# Mutational analysis of a nanobody interface with a PIN domain-containing protein

The surface covered by the nanobody (VHH) studied here is a composite of helices, loops and a short stretch of strand, with many small or aliphatic residues and a few charged ones. It belongs to a PIN domain-containing protein, of which the sequence below may represent one domain.

Target sequence: MKLTLKVETADTAYEVVTNLYVIILWERKYKRKASDMAAGIGVEDLAFMAYEASKLNKIVVPADFDSFVKGLTNIEVVDTEAVNPT

Starting nanobody: QVQLQESGGGLVQAGGSLRLTCALSERSISLLILGWFRQPPGKEREFVASLLATLDVSHYTDSVKGRFTISRDNAENTLYLQMNSLKTEDTAVYYCAAVRIGKINPASEYEYWGQGTQVTVSS

This is the structural model for those sequences.
Amino acid sequence: MKLTLKVETADTAYEVVTNLYVIILWERKYKRKASDMAAGIGVEDLAFMAYEASKLNKIVVPADFDSFVKGLTNIEVVDTEAVNPT
Amino acid sequence: QVQLQESGGGLVQAGGSLRLTCALSERSISLLILGWFRQPPGKEREFVASLLATLDVSHYTDSVKGRFTISRDNAENTLYLQMNSLKTEDTAVYYCAAVRIGKINPASEYEYWGQGTQVTVSS
């Protein structure tokens, strides 16, 4: 269960990949089931998952989520790698 | 950009099963929220099921929970709706739909639609 997110700030751009733990953190934070994302997914959802995934991958980010959000210039979901075994 | 083509509709007796297939033309299927909608005779189109494909999480309308299963095959660029324990009230034109998630999108508005496939459940 992975979502690849491209995070852009004024100074840098990088990609992070979510995992099950990040999804559980989202469920705890918003008190919603992960299945509710299938009914719609918003910018805050992407930002939260990117923030927690960044911390998990040891990427330096602001100490709190609001500061991380204030620094974003763009966030987007990018394509997973093609499933094409050679 | 994204083209959708449904198949697998038909006539089936109540209690039976049917599997709908939606072929997608785009290699970016994993970025899409994929969905099935239906339009019963004389009624407005209504939500059936959706899949956030990259996370493999699904959402269902209450009337189909436990009977219908949405799934996908990334290698084939294909969305499925497995419909079990069919009832006469499931009779409708079924549409597959997709919306791109990415740069700042609004929740739940589907951008791409198929032409529909008829499902008729006889008593």

All structures and effects on binding described here come from a structure prediction model, and none was measured in a laboratory. Each step mutates the parent sequence, meaning the best design up to that point. Residues belong to the nanobody unless identified as the target's.

## 1. I104->S

With I104->S in CDR3, the modelled interface improves. The starting nanobody cannot be placed reliably on the target, and S104 makes no persistent contact, so the contacts do not explain the gain. The mutation is carried forward.

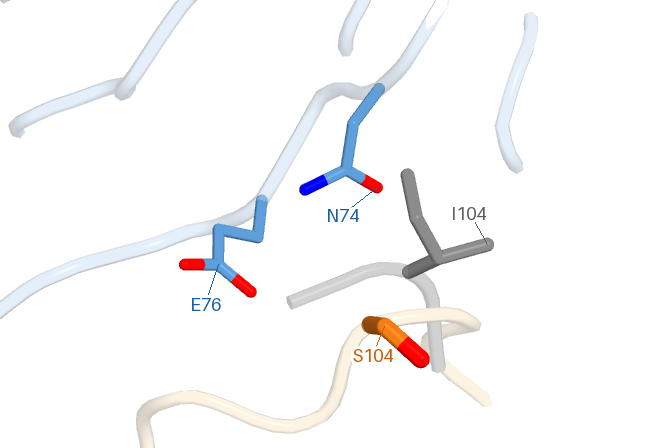
I104->S near target N74 and E76, with the earlier binder superimposed on the new pose, the old side chain in gray, the new in orange and target residues in blue. Dashes in these pictures mark polar contacts in a single prediction; the description keeps to bonds found in a majority of the models.

## 2. L55->Q/G102->Y/S104->D

The combination L55->Q/G102->Y/S104->D is predicted to be severely damaging. In the parent sequence, L55 of CDR2 rests against target K2 and I23, while G102 and S104 of CDR3 have no stable partners. The variant has no dependable binding mode and is discarded. Making a hydrophobic contact polar may contribute, but the mutations cannot be separated.

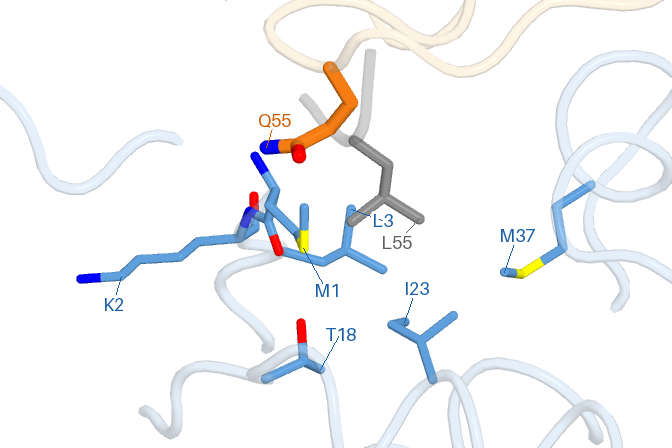
L55->Q, superimposed on the earlier pose, near target K2, L3, I23 and M37.

## 3. I101->V

Predicted affinity is lower with I101->V in CDR3. Isoleucine packs against target V77, whereas valine, one carbon smaller, meets both target I41 and V77. These contacts do not account for the decline, and isoleucine stays.

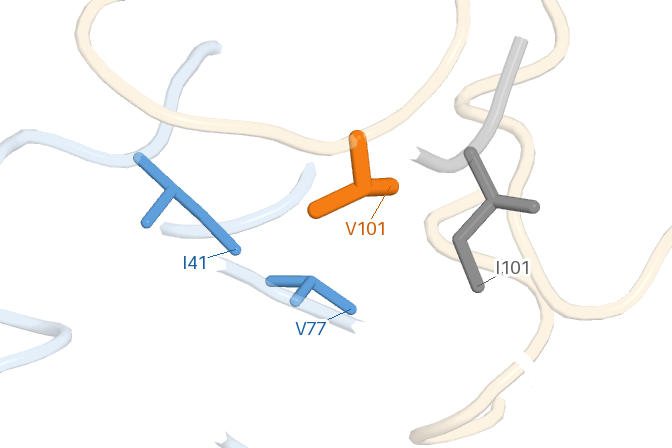
I101->V beside target I41 and V77, with the earlier binder superimposed on the new pose.

## 4. L52->M

The CDR2 mutation L52->M has a positive predicted effect and is retained. Methionine keeps leucine's contacts with target M37 and A38 and adds target I41, plausibly because its flexible, unbranched chain reaches further. The gain comes although T54 loses a backbone hydrogen bond to target K2, L55 leaves target I23 and V57 leaves target A34.

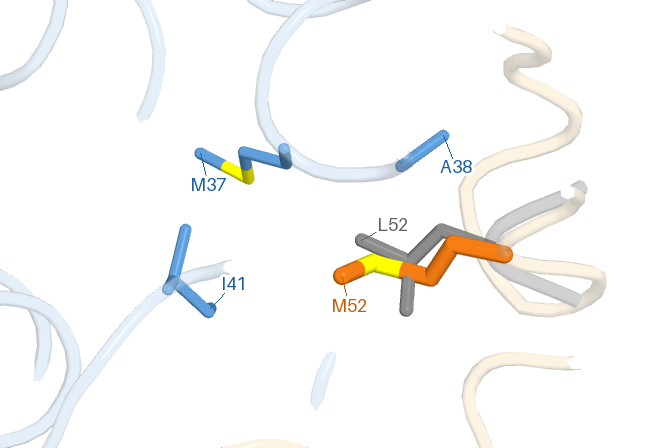
L52->M with target M37, A38 and I41.

## 5. I101->V

Repeated in the presence of M52, I101->V underperforms markedly in silico and is rejected. Either side chain contacts target I41 and V77. Elsewhere, M52 gains target L3 and T54 loses its hydrogen bond to the backbone of target K2. Valine may fill the hydrophobic site less completely despite having the same neighbours.

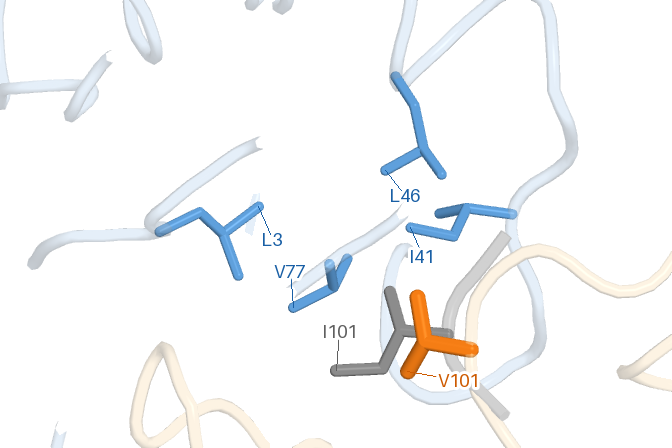
I101->V among target L3, I41, L46 and V77.

## 6. T54->V

T54->V in CDR2 is predicted to be tolerated, without benefit, so the parent sequence stands. Valine preserves packing on target L3 but lacks a hydroxyl and loses the hydrogen bond to the backbone of target K2, which therefore appears dispensable. M52 also exchanges target I41 for L3, and L55 loses target M37.

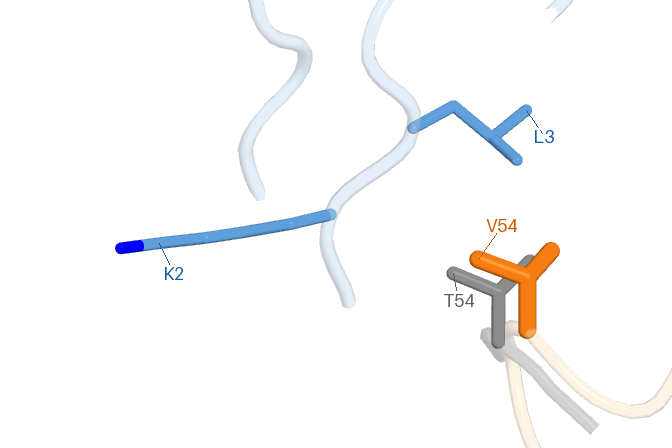
T54->V beside target K2 and L3.

## 7. S30->N/N105->P/A107->P

Predicted affinity is higher with S30->N/N105->P/A107->P, and all three mutations are kept. In CDR1, N30 packs against target D79, to which serine was hydrogen-bonded. In CDR3, N105 only grazed target A39 and I41, whereas P105 lies against target G42; position 107 remains without a stable contact.

P106 now meets target G40 and S108 bonds to the backbone of target A39, although M52 loses target A38. Prolines restrict backbone motion and may hold CDR3 in a suitable shape, but no single mutation can be credited.

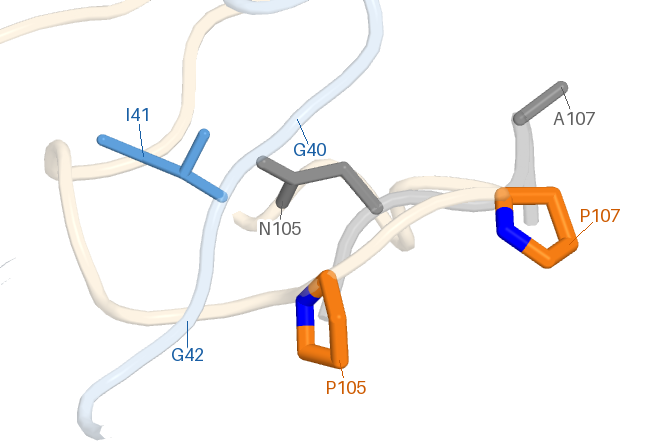
N105->P/A107->P near target G40, I41 and G42, with the earlier binder superimposed on the new pose.

## 8. S108->V

The modelled interface is of similar quality after S108->V in CDR3, which is not adopted. A hydrogen bond to the backbone of target A39 gives way to packing on that residue. I33 and S50 gain packing on target A38, while M52 shifts from target I41 to L3. The gains and losses apparently balance.

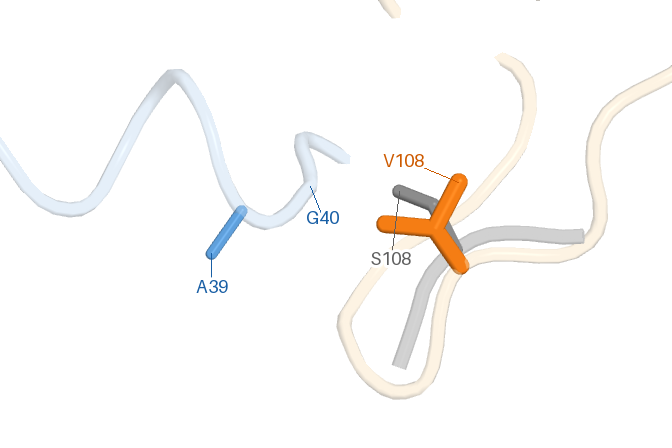
S108->V beside target A39 and G40.

## 9. I33->V

With I33->V in CDR1, the modelled interface deteriorates sharply. Isoleucine lies against target G40, but valine merely brushes target A38. L55 also loses target M37, and P105 loses target G42. Because glycine offers no side chain, the nanobody probably has to supply the reach at this position. I33 is kept.

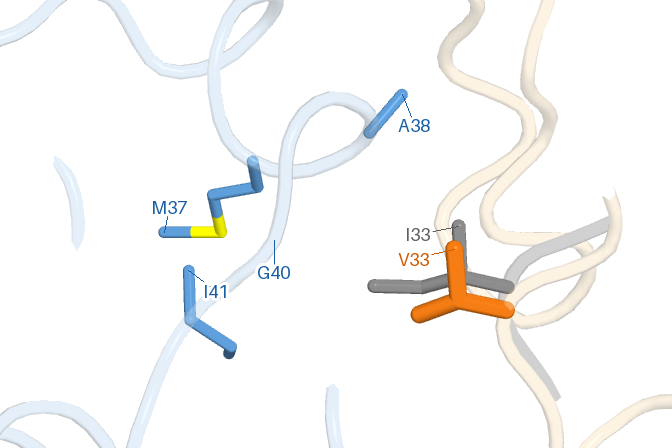
I33->V with target M37, A38, G40 and I41.

## 10. T54->A

T54->A is predicted to be advantageous and enters the parent sequence. Threonine's hydrogen bond to the backbone of target K2 and its packing on target L3 are replaced by glancing contact with target M1, K2 and L3. Since valine was neutral here, the benefit may come from removing a branched side chain that crowds the target's N-terminus.

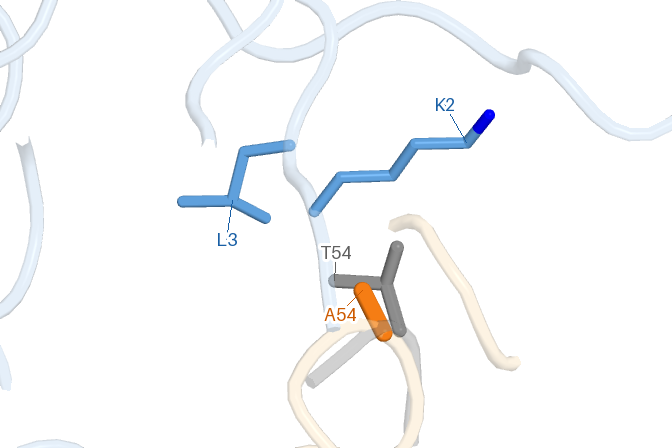
T54->A beside target K2 and L3.

## 11. I101->V

On the A54 background, the predicted effect of I101->V is negative, and the mutation is dropped. Contact with target I41 and V77 persists, M52 gains target L3 and A38, and nanobody N74 forms a hydrogen bond to target E81. These additions seemingly cannot compensate for the smaller side chain.

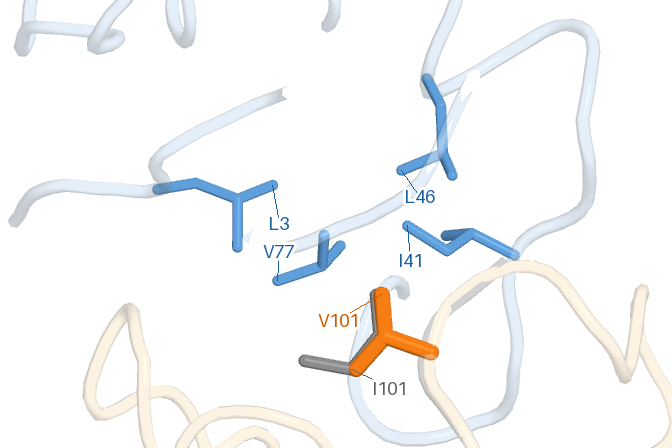
I101->V with target L3, I41, L46 and V77.

## 12. S58->T/V99->K/I101->V

Predicted affinity is much lower for S58->T/V99->K/I101->V, so the parent sequence is unchanged. Position 58 in CDR2 still skims target S35 and A38, and position 101 still meets target I41 and V77. In CDR3, K99 grazes target A39 and G40, where valine had no stable contact.

M52 gains target L3 and A38, and V57 gains target A38. However, I33 leaves target G40, and the backbone hydrogen bonds from G102 to target V43 and from S104 to target I41 disappear. This loosening of CDR3 may explain the size of the loss.

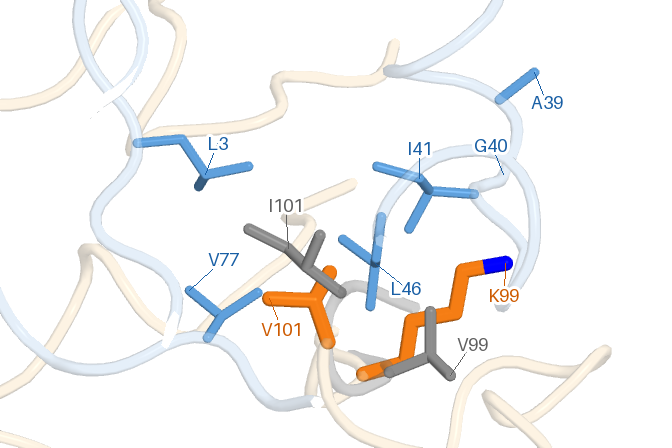
V99->K/I101->V near target A39, G40, I41 and V77.

## 13. E109->D

The predicted effect of E109->D in CDR3 is neutral. The side chain shortens but keeps its charge, and neither version engages the target persistently. E109 remains.

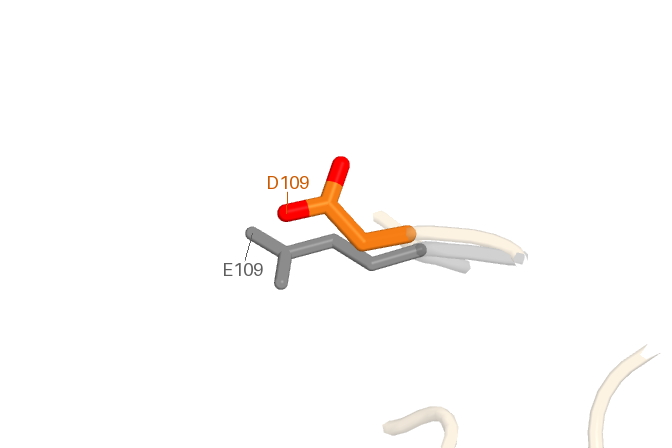
E109->D, with no target residue near enough to be drawn.

## 14. S50->V

S50->V in CDR2 is predicted to be highly damaging and is rejected. Serine's hydrogen bond to the backbone of target A38 becomes a nonpolar contact. I33 loses target G40, while G102 and S104 lose their backbone bonds to target V43 and I41, respectively. The missing hydroxyl, the added bulk or both may disturb how this target segment is held.

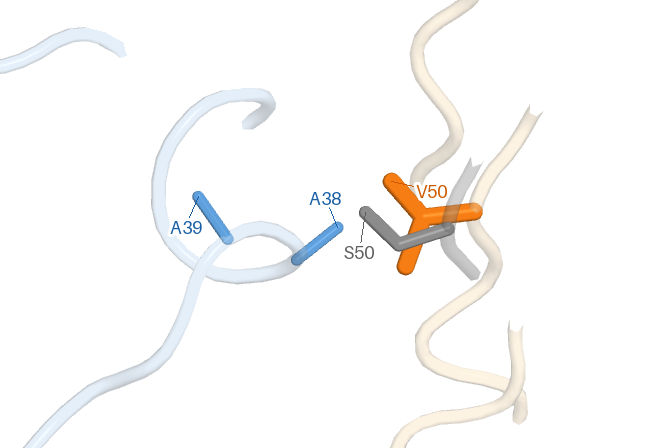
S50->V beside target A38 and A39.

## 15. I101->L

The I101->L variant underperforms the parent sequence in silico and is set aside. Leucine retains target I41 and V77, and M52 gains target L3 and A38, but L55 loses target I23. As leucine and isoleucine are isomers, shape appears to matter here as well as volume.

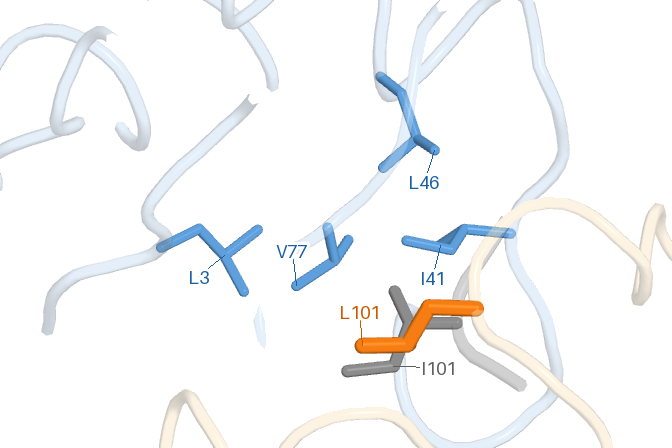
I101->L among target L3, I41, L46 and V77.

## 16. L55->S

The modelled interface deteriorates severely with L55->S. Leucine spans target M1, K2, L3, I23 and M37, whereas the serine variant cannot be positioned with confidence. A small polar side chain presumably fails to cover this largely hydrophobic patch, consistent with the result for the combination containing Q55 in step 2. L55 stays.

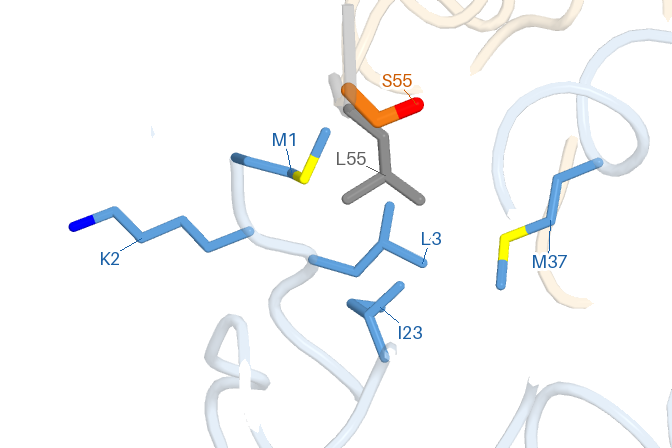
L55->S, superimposed on the earlier pose, near target M1, K2, L3, I23 and M37.

## 17. I33->Y

I33->Y has a strongly negative predicted effect and is discarded. Isoleucine rests on target G40, but with tyrosine no reliable complex emerges. The aromatic ring may be too large for a space that valine underfills.

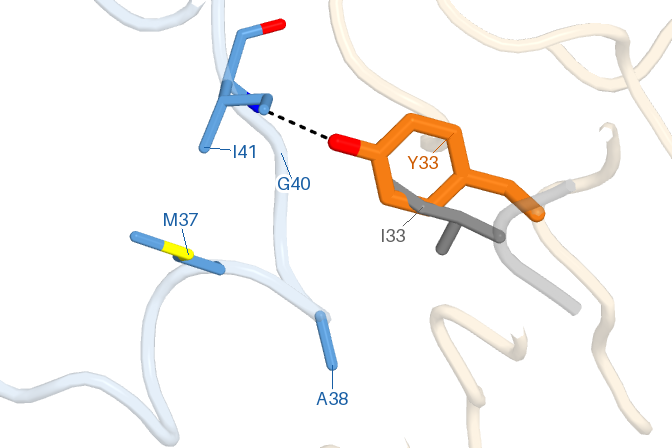
I33->Y with target M37, A38, G40 and I41.

## 18. S58->T/V99->K/K103->F

In silico, S58->T/V99->K/K103->F underperforms by a wide margin and is not retained. T58, like serine, skims target S35 and A38. K99 gains a hydrogen bond to the backbone of target A39, and the light contact of CDR3 position 103 moves from target I41 to G42 and V43.

Although P106 gains target G42, the backbone bonds from G102 to target V43 and from S104 to target I41 are lost, as in step 12. This casts suspicion on the shared pair S58->T/V99->K, though neither mutation is tested alone.

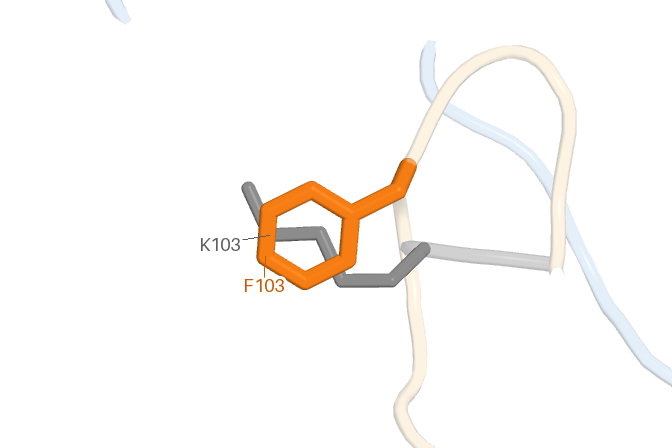
K103->F, with no target residue near enough to be drawn.

## The resulting design and the target's preferences

The best design carries S30->N/L52->M/T54->A/I104->S/N105->P/A107->P. It far outperforms the starting nanobody in silico, although its interface is predicted with only moderate confidence.

Final nanobody: QVQLQESGGGLVQAGGSLRLTCALSERSINLLILGWFRQPPGKEREFVASLMAALDVSHYTDSVKGRFTISRDNAENTLYLQMNSLKTEDTAVYYCAAVRIGKSPPPSEYEYWGQGTQVTVSS

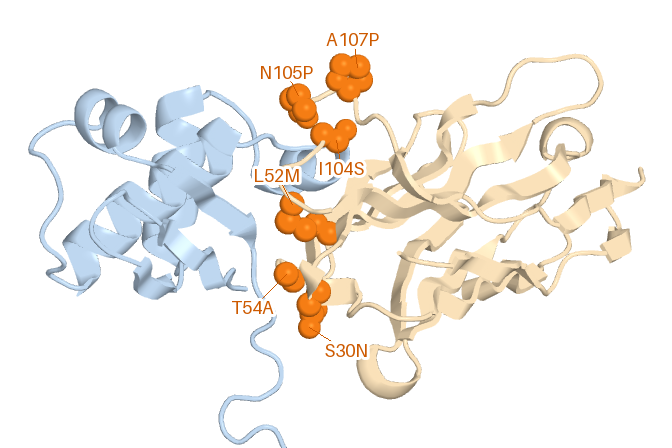
The final complex, with the target in pale blue, the nanobody in pale orange and side chains that differ from the start as orange spheres.

The predictions favor a binder that pairs with the target's backbone from A38 to V43. G102 forms backbone hydrogen bonds with target I41 and V43, as S104 does with target I41. S50 bonds to the backbone of target A38, and S108 to that of target A39 and G40. Prolines lie alongside, P105 on target G42 and P106 on target R32 and G40.

Around this segment, the predictions favor hydrophobic side chains of closely matched size and shape: isoleucine at 33 over target G40, methionine at 52 against target M37 and I41, leucine at 55 on the patch around target L3, I23 and M37, and isoleucine at 101 against target I41 and V77. L31 on target V77 to D79 and V57 on target A34 and S35 complete the interface, although neither is varied. Alanine is preferred at 54, while valine at 108 and aspartate at 109 are tolerated.

The predictions disfavor a polar residue at 55, valine at 50, a smaller or much larger residue at 33, and even conservative replacements at 101. Above all, they argue against mutations that break the backbone pairing of CDR3, even when new contacts appear elsewhere.